# Fitting a nanobody to a parvulin-like PPIase

The site on this parvulin-like PPIase poses a mixed chemical problem. Oily leucine, methionine and phenylalanine side chains lie alongside exposed backbone groups and charged residues, so a binder must cover nonpolar surface without stranding polar atoms. Every structure and binding outcome here is computed, not measured.

Target sequence: MPSNKEAGFRNNTHREHTMAQAQARHILVEDEALCNELKTKIVGGEDFADVAREHSTCPSARSGGDLGSFGPGQMVPEFDTVVFSAELNEVQGPVKTQFGYHLIEVTSRSD

Starting nanobody: QVQLVETGGGLVQPGGSLRLSCAASGFSVDLNNMGWARQVPGKGLEWVSRIRKSGSTDYQDSVKGRFTISRDNAKSTVYLQMNSLKPEDTAVYYCAKLNGKSWLGNNLWGQGTQVTVSS

In silico complex, binder last:
């Protein structure tokens, strides 16, 4: 694929100006077995946001796990990799971070 | 060079108090979101408290009313005052410069200071 170049690249700012943004929500739990159990429930039809409010240990639990919008490199690497490669609206995980085990769902992504 | 160094940990009896200090260099503490998290060995990192650049504060429910985060830009220091300590507060406490809106951000962390609450 041919690369896009903008006028701003004349200053050799090379590759750092991608404006990709993603929105995602997540559930954080300490226990991997619980994380897998919650994934099964959500895939089976339970509402992601309700499961987040009940089980997630992250402050975002109060907002159904919503993380808002962010760009590449703004989150820890494990999250960043999943968010910028996963299928939209499909629950991913368990994903291990320094905080525990996550279920992650990317709700939008711009290119 | 940007770094964070925590001090003030130690051994304390249940019901006691400690004040943790986080010395920051290379940036202004009052122009950044700053916070504390803690980790029990073998478990994940758990957020504790945040002070936003606006000055507003957040606390995890388990510490609300017992812990107070504050900052002093003239001393380049963030504090965590911990009162009414319980054995379950035993952990390594880390100071963070929060990069963005989330604890899951690519944040700057200190080396940690041990707090042990035990008879």
């Amino acid at each position: 694929m041919p690369s896009n170049k903008e006028a701003g690249f004349r200053n050799n700012t090379h590759r750092e100006h991608t404006m990709a943004q993603a929105q995602a929500r997540h559930i954080l739990v300490e226990d991997e077995a619980l994380c897998n159990e919650l994934k099964t429930k959500i895939v089976g039809g339970e509402d992601f946001a309700d499961v987040a409010r009940e089980h997630s240990t992250c402050p975002s639990a109060r907002s159904g796990g919503d993380l808002g919008s962010f760009g590449p490199g703004q989150m820890v690497p494990e999250f960043d990799t999943v968010v910028f490669s996963a299928e939209l609206n499909e629950v991913q995980g368990p994903v291990k971070t320094q905080f525990g085990y996550h279920l992650i769902e990317v709700t939008s992504r711009s290119d | 060079q940007v770094q964070l160094v925590e001090t003030g940990g130690g051994l304390v009896q249940p019901g006691g108090s400690l004040r943790l200090s986080c010395a920051a260099s290379g940036f202004s503490v009052d122009l950044n979101n700053m916070g504390w998290a803690r980790q029990v060995p073998g478990k994940g990192l758990e957020w504790v408290s945040r002070i936003r650049k606006s000055g507003s504060t957040d606390y995890q429910d388990s510490v609300k009313g017992r812990f107070t985060i504050s900052r002093d830009n003239a001393k380049s220091t963030v504090y965590l005052q911990m009162n009414s300590l319980k054995p379950e507060d035993t952990a390594v406490y880390y100071c963070a410069k929060l990069n963005g809106k989330s604890w899951l951000g690519n944040n700057l962390w200190g080396q940690g200071t041990q707090v042990t609450v035990s008879s």

Numbering runs sequentially along each chain, without an antibody scheme. Initially, the binder's CDR3 loop meets the target's nonpolar residues, while its framework residues Lys43 and Asp61 form salt bridges with target Glu30 and Arg62. Each step modifies the parent sequence, meaning the best design so far.

## 1. What does N99P do?

Binder Asn99, in CDR3, only grazes target Gln74.

Result: The change is predicted to weaken binding and is dropped. The model finds no reliable placement for the binder, perhaps because proline restricts the loop's shape.

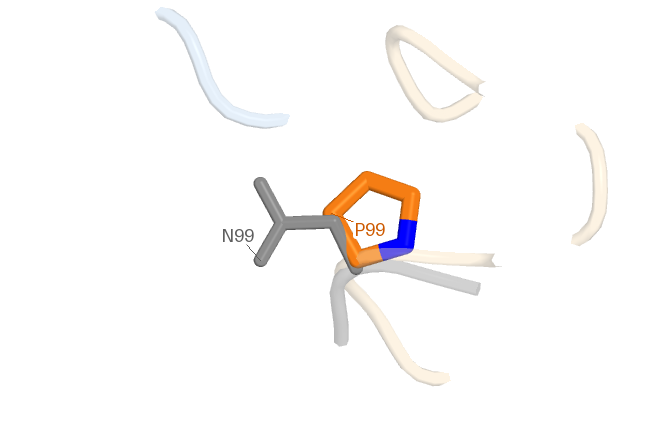
N99P in close-up, with the old side chain gray and the new one orange; target residues, where drawn, are blue. These views use one predicted model apiece and draw its polar contacts as dashes; only those that persist from model to model count as bonds in the text.

## 2. How do S102Y and W103Q fare together?

In CDR3, Ser102 rests against target Met75, and Trp103 against target Phe99.

Result: The variant is far less likely to bind, by the model, and the parent sequence stays. No convincing complex emerges. Crowding at 102 or losing the ring at 103 could be responsible.

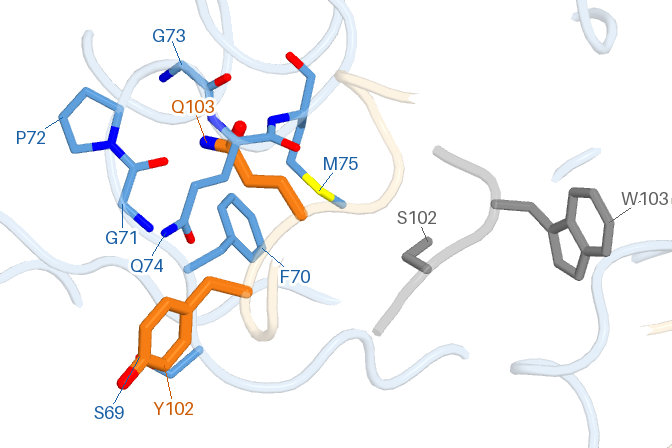
S102Y and W103Q with the target stretch from Ser69 to Met75.

## 3. What happens with L104V?

Binder Leu104 sits in a pocket of target His26, Leu67, Phe79, Phe99 and His102, and forms a backbone hydrogen bond with target Val76.

Result: Predicted binding is essentially unchanged, and leucine stays. Valine keeps the backbone bond but packs only against Phe79, while binder Asn99 gains a hydrogen bond to the backbone of target Gln74. That gain may offset the lost packing.

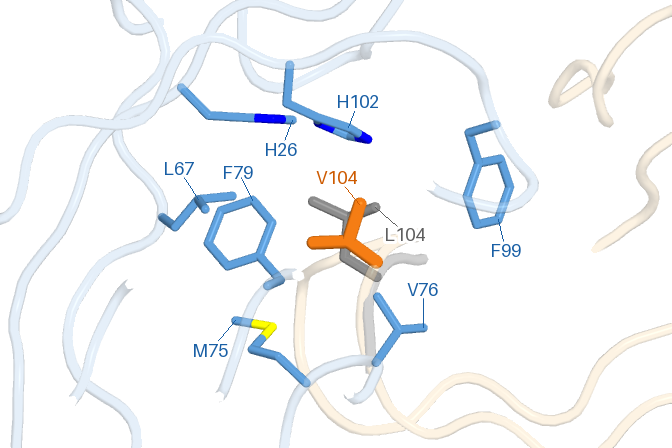
L104V with target His26, Leu67, Val76, Phe79 and Phe99.

## 4. What does G105N change?

Gly105, in CDR3, lightly brushes target Gln74, Met75 and Val76.

Result: Asparagine is expected to hurt badly, so glycine remains. The binder has no dependable placement, suggesting that this spot needs glycine's small size or unusual backbone freedom.

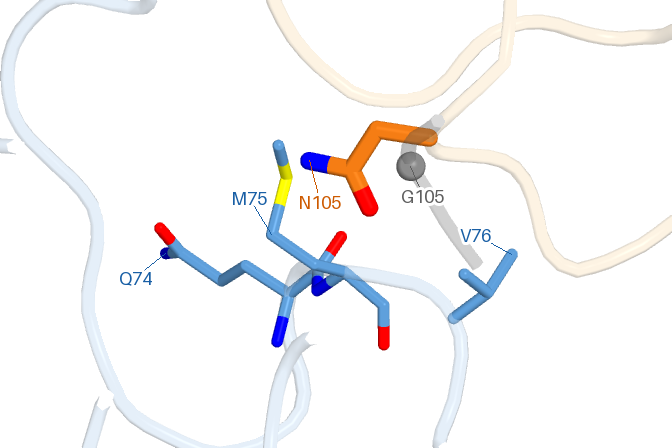
G105N with target Gln74, Met75 and Val76.

## 5. What about L104I with G105D?

Binder Leu104 occupies the pocket, and Gly105 skims the target's Gln74 to Val76 stretch.

Result: The pair is predicted to bind far worse and is discarded. The complex is uncertain. Step 4 makes the loss of glycine a plausible cause, though neither change is isolated here.

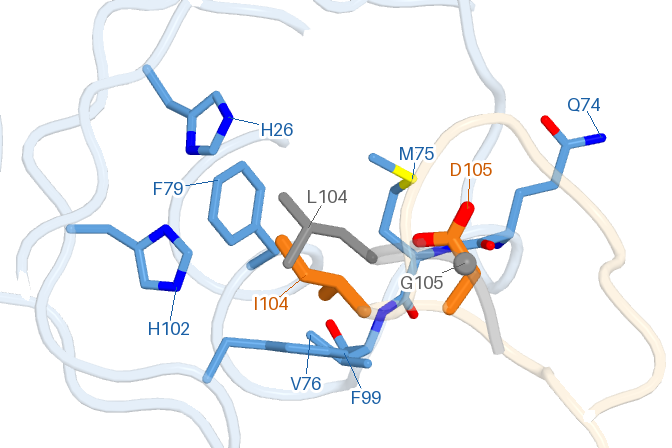
L104I and G105D with target His26, Gln74, Met75, Val76 and Phe79.

## 6. How do W103F and L104Q combine?

Binder Trp103 and Leu104 both touch target Phe99, with the leucine also reaching the rest of the pocket.

Result: Together they are predicted to weaken binding sharply, and neither is kept. No clear bound arrangement appears. Burying glutamine's polar amide may be costly, but the smaller ring at 103 could also matter.

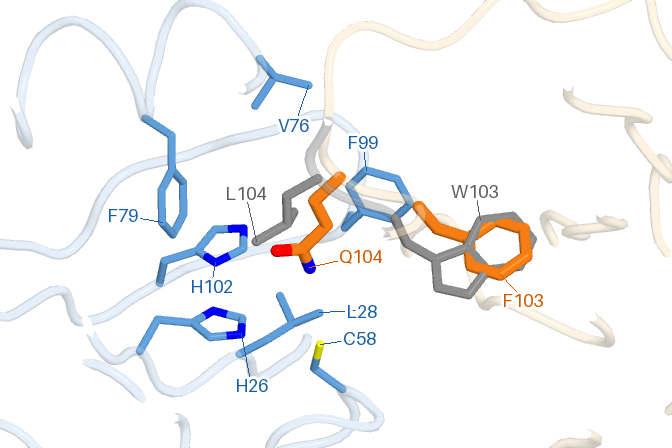
W103F and L104Q with target His26, Val76, Phe79 and Phe99.

## 7. What is the effect of N106F?

Asn106, in CDR3, makes a backbone-to-backbone hydrogen bond with target Gln74.

Result: By the model, binding becomes much less likely, so asparagine stays. The binder cannot be placed with confidence. Phenylalanine has the same backbone groups, but its bulk may push them out of alignment.

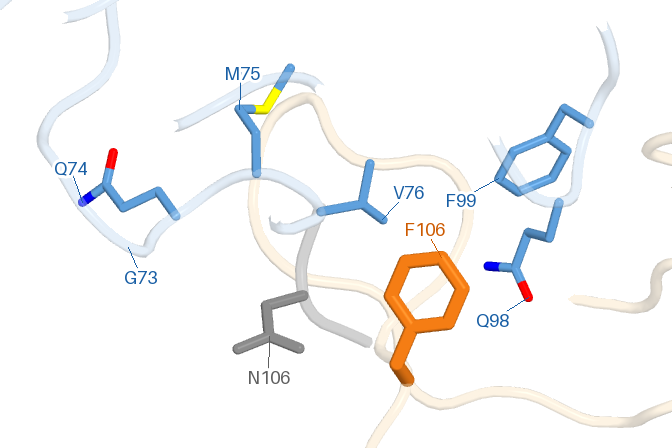
N106F with target Gln74, Met75, Gln98 and Phe99.

## 8. Where do W103D and L104E lead?

Acidic residues replace binder Trp103, which leans on target Phe99, and Leu104, the pocket's occupant.

Result: These changes are expected to hurt severely and are dropped. No trustworthy complex results, probably because stripping water from neighbouring charges is expensive on a largely nonpolar surface.

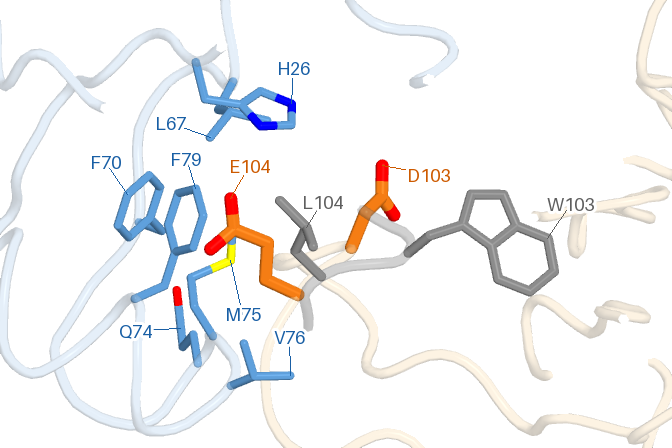
W103D and L104E with target His26, Leu67, Met75 and Phe79.

## 9. What does W103F do alone?

Binder Trp103, lying against target Phe99, becomes a smaller aromatic residue.

Result: The variant is predicted to bind much worse, leaving the parent sequence in place. Its position on the target is unresolved. With leucine next door, the smaller ring may support the loop poorly.

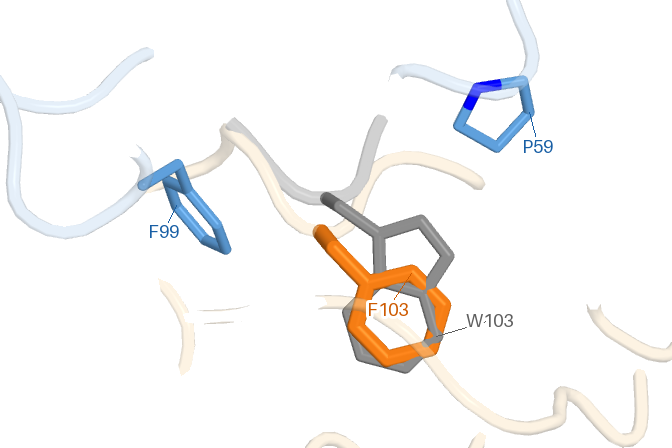
W103F with target Pro59 and Phe99.

## 10. How do W103F and L104I combine?

Binder Trp103 contacts target Phe99, while Leu104 fills the pocket and bonds to the backbone of target Val76.

Result: The pair is predicted to strengthen binding and enters the parent sequence. Ile104 keeps leucine's contacts and adds target Met75, while Phe103 only brushes target Pro59 and Phe99. Framework Tyr94 and Trp109 also pick up target Pro2.

Only isoleucine separates this variant from step 9, so it makes the difference when 103 is phenylalanine. Its branch, closer to the backbone, may seat the loop differently.

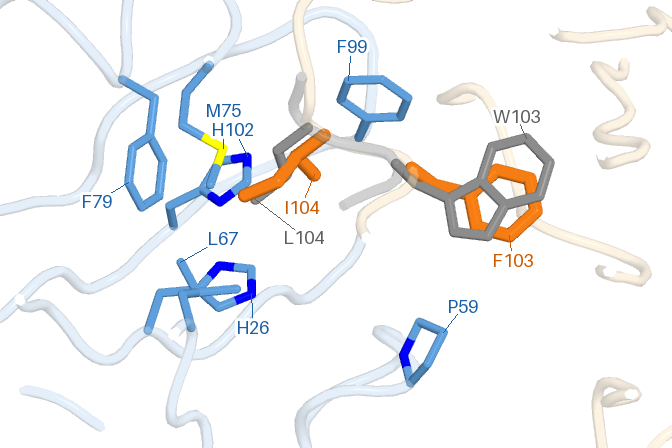
W103F and L104I with target Pro59, Leu67, Met75, Phe79 and Phe99.

## 11. What happens with Y59P?

Tyr59, in CDR2, hydrogen-bonds through its backbone to target Arg62.

Result: Proline is expected to hurt and is not kept. It makes no stable target contact, and binder Tyr94 and Trp109 lose target Pro2. Binder Lys64 no longer sits near the like-charged Arg62, but backbone distortion may outweigh that relief.

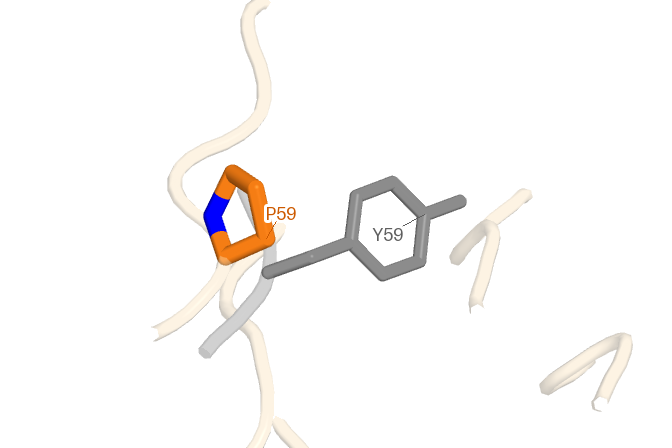
Y59P in close-up.

## 12. What does S102H change?

In the current parent sequence, binder Ser102 makes only glancing contact with target Leu67.

Result: This variant is predicted to bind far better and becomes the parent sequence. The histidine hydrogen-bonds to the backbone of target Leu67 and packs against Leu67 and Met75, a combination that likely explains the gain. Binder Lys64 also ends its close approach to target Arg62.

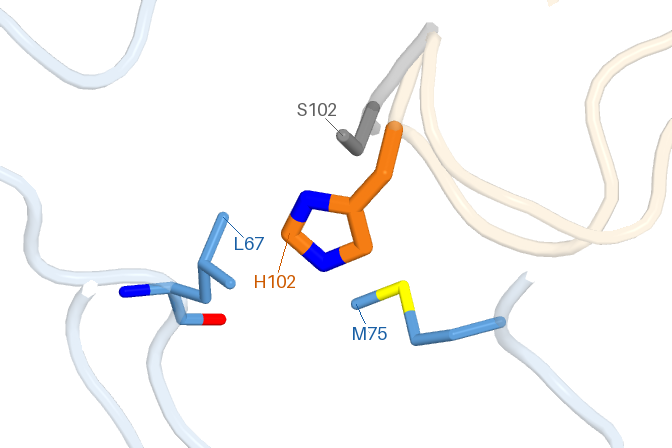
S102H with target Leu67 and Met75.

## 13. What about H102F with L108Q?

Binder His102 bonds to target Leu67 and touches Met75, while Leu108, also in CDR3, grazes target Asn4.

Result: The model rates binding far less likely, and both changes are dropped. It gives no reliable complex. Phenylalanine cannot make histidine's side-chain hydrogen bond, a plausible cause, although L108Q may contribute.

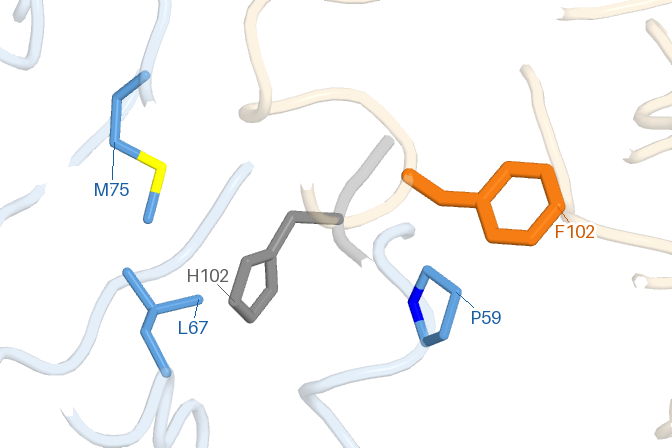
H102F with target Pro59, Leu67 and Met75.

## 14. What is the effect of R52E?

This change reverses the charge of Arg52, a CDR2 residue with no lasting target contact.

Result: Glutamate is expected to help and joins the parent sequence. It has no lasting contact either, so the contacts do not explain the gain.

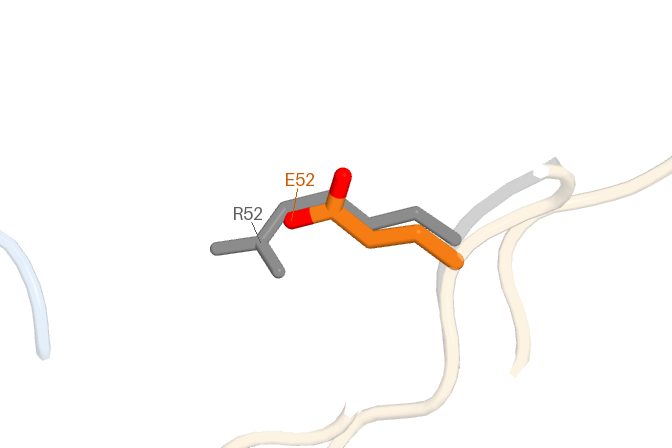
R52E in close-up.

## 15. How do F103S and L108V fare together?

Binder Phe103 now rests on target Pro59, and Leu108 just reaches target Asn4.

Result: The pair is predicted to weaken binding greatly and is set aside. The binder's placement is uncertain. Losing the ring at 103 may remove useful packing, but its effect cannot be separated from that of L108V.

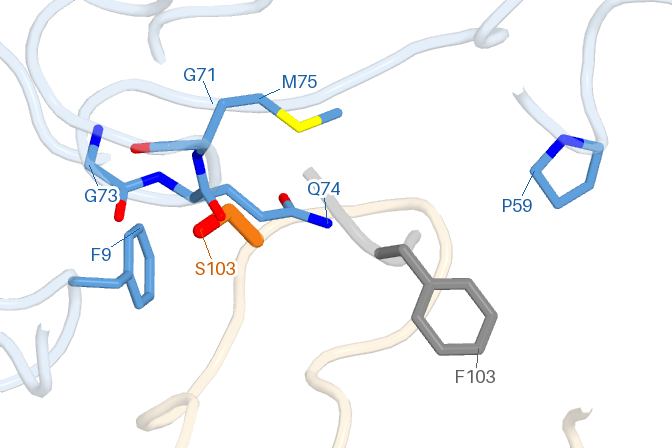
F103S with target Phe9, Pro59, Gln74 and Met75.

## 16. Where do H102G and I104W lead?

Binder His102 engages target Leu67 and Met75. Binder Ile104 touches both, along with target His26, Phe79 and Phe99, and bonds to the backbone of Val76.

Result: The variant is predicted to bind far worse, so the parent sequence stands. No credible complex appears. Glycine removes a hydrogen-bonding side chain and tryptophan may overfill the pocket; either could be responsible.

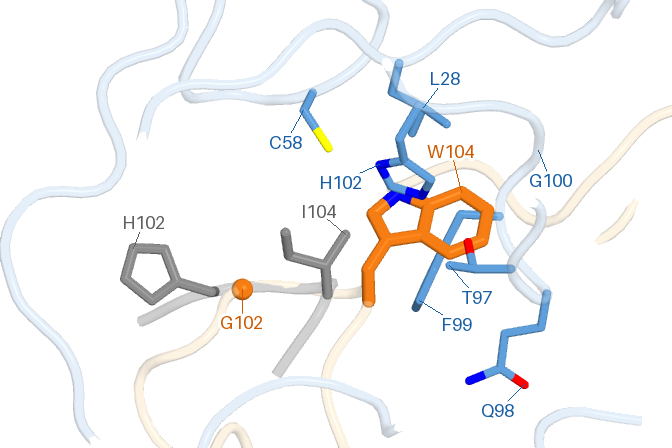
H102G and I104W with target Leu28, Cys58, Gln98 and Phe99.

## What this target wants

The best design carries R52E, S102H, W103F and L104I. Its complex is confidently modelled, and it is predicted to bind far better than the start.

Final sequence: QVQLVETGGGLVQPGGSLRLSCAASGFSVDLNNMGWARQVPGKGLEWVSRIEKSGSTDYQDSVKGRFTISRDNAKSTVYLQMNSLKPEDTAVYYCAKLNGKHFIGNNLWGQGTQVTVSS

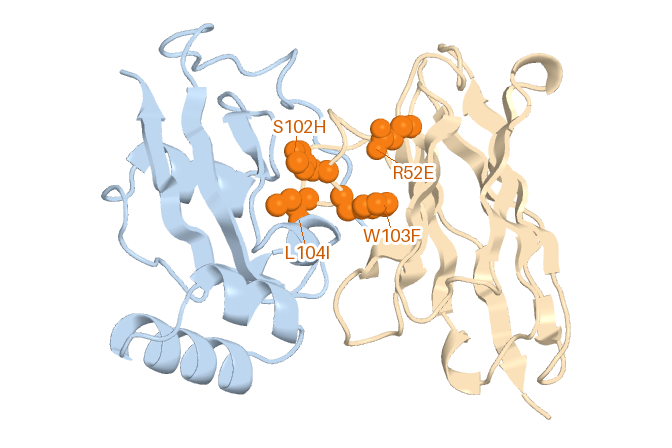
The whole final complex, with the target pale blue, the binder pale orange and the side chains that differ from the start as orange spheres.

The predictions favor an interface centred on CDR3. Binder position 104 suits a branched nonpolar side chain in the pocket around target Phe79, and position 102 suits histidine, which both packs and hydrogen-bonds at target Leu67. Position 103 appears to want an aromatic ring chosen with its neighbour: phenylalanine is favored beside isoleucine, but not beside leucine. Gly105 and Asn106 are best retained, with the loop's backbone bonds to target Val76 and Gln74.

Around that core, binder Leu45 and Trp109 cover target Phe99, binder Trp47 meets target Pro59, and binder Asp58 and Tyr59 hold target Arg62. Glutamate is favored over arginine at binder position 52, for unclear reasons.

The predictions argue against proline at binder positions 59 and 99. More tentatively, because those changes come in pairs, they also disfavor polar or acidic residues at 103 and 104, and a very bulky one at 104.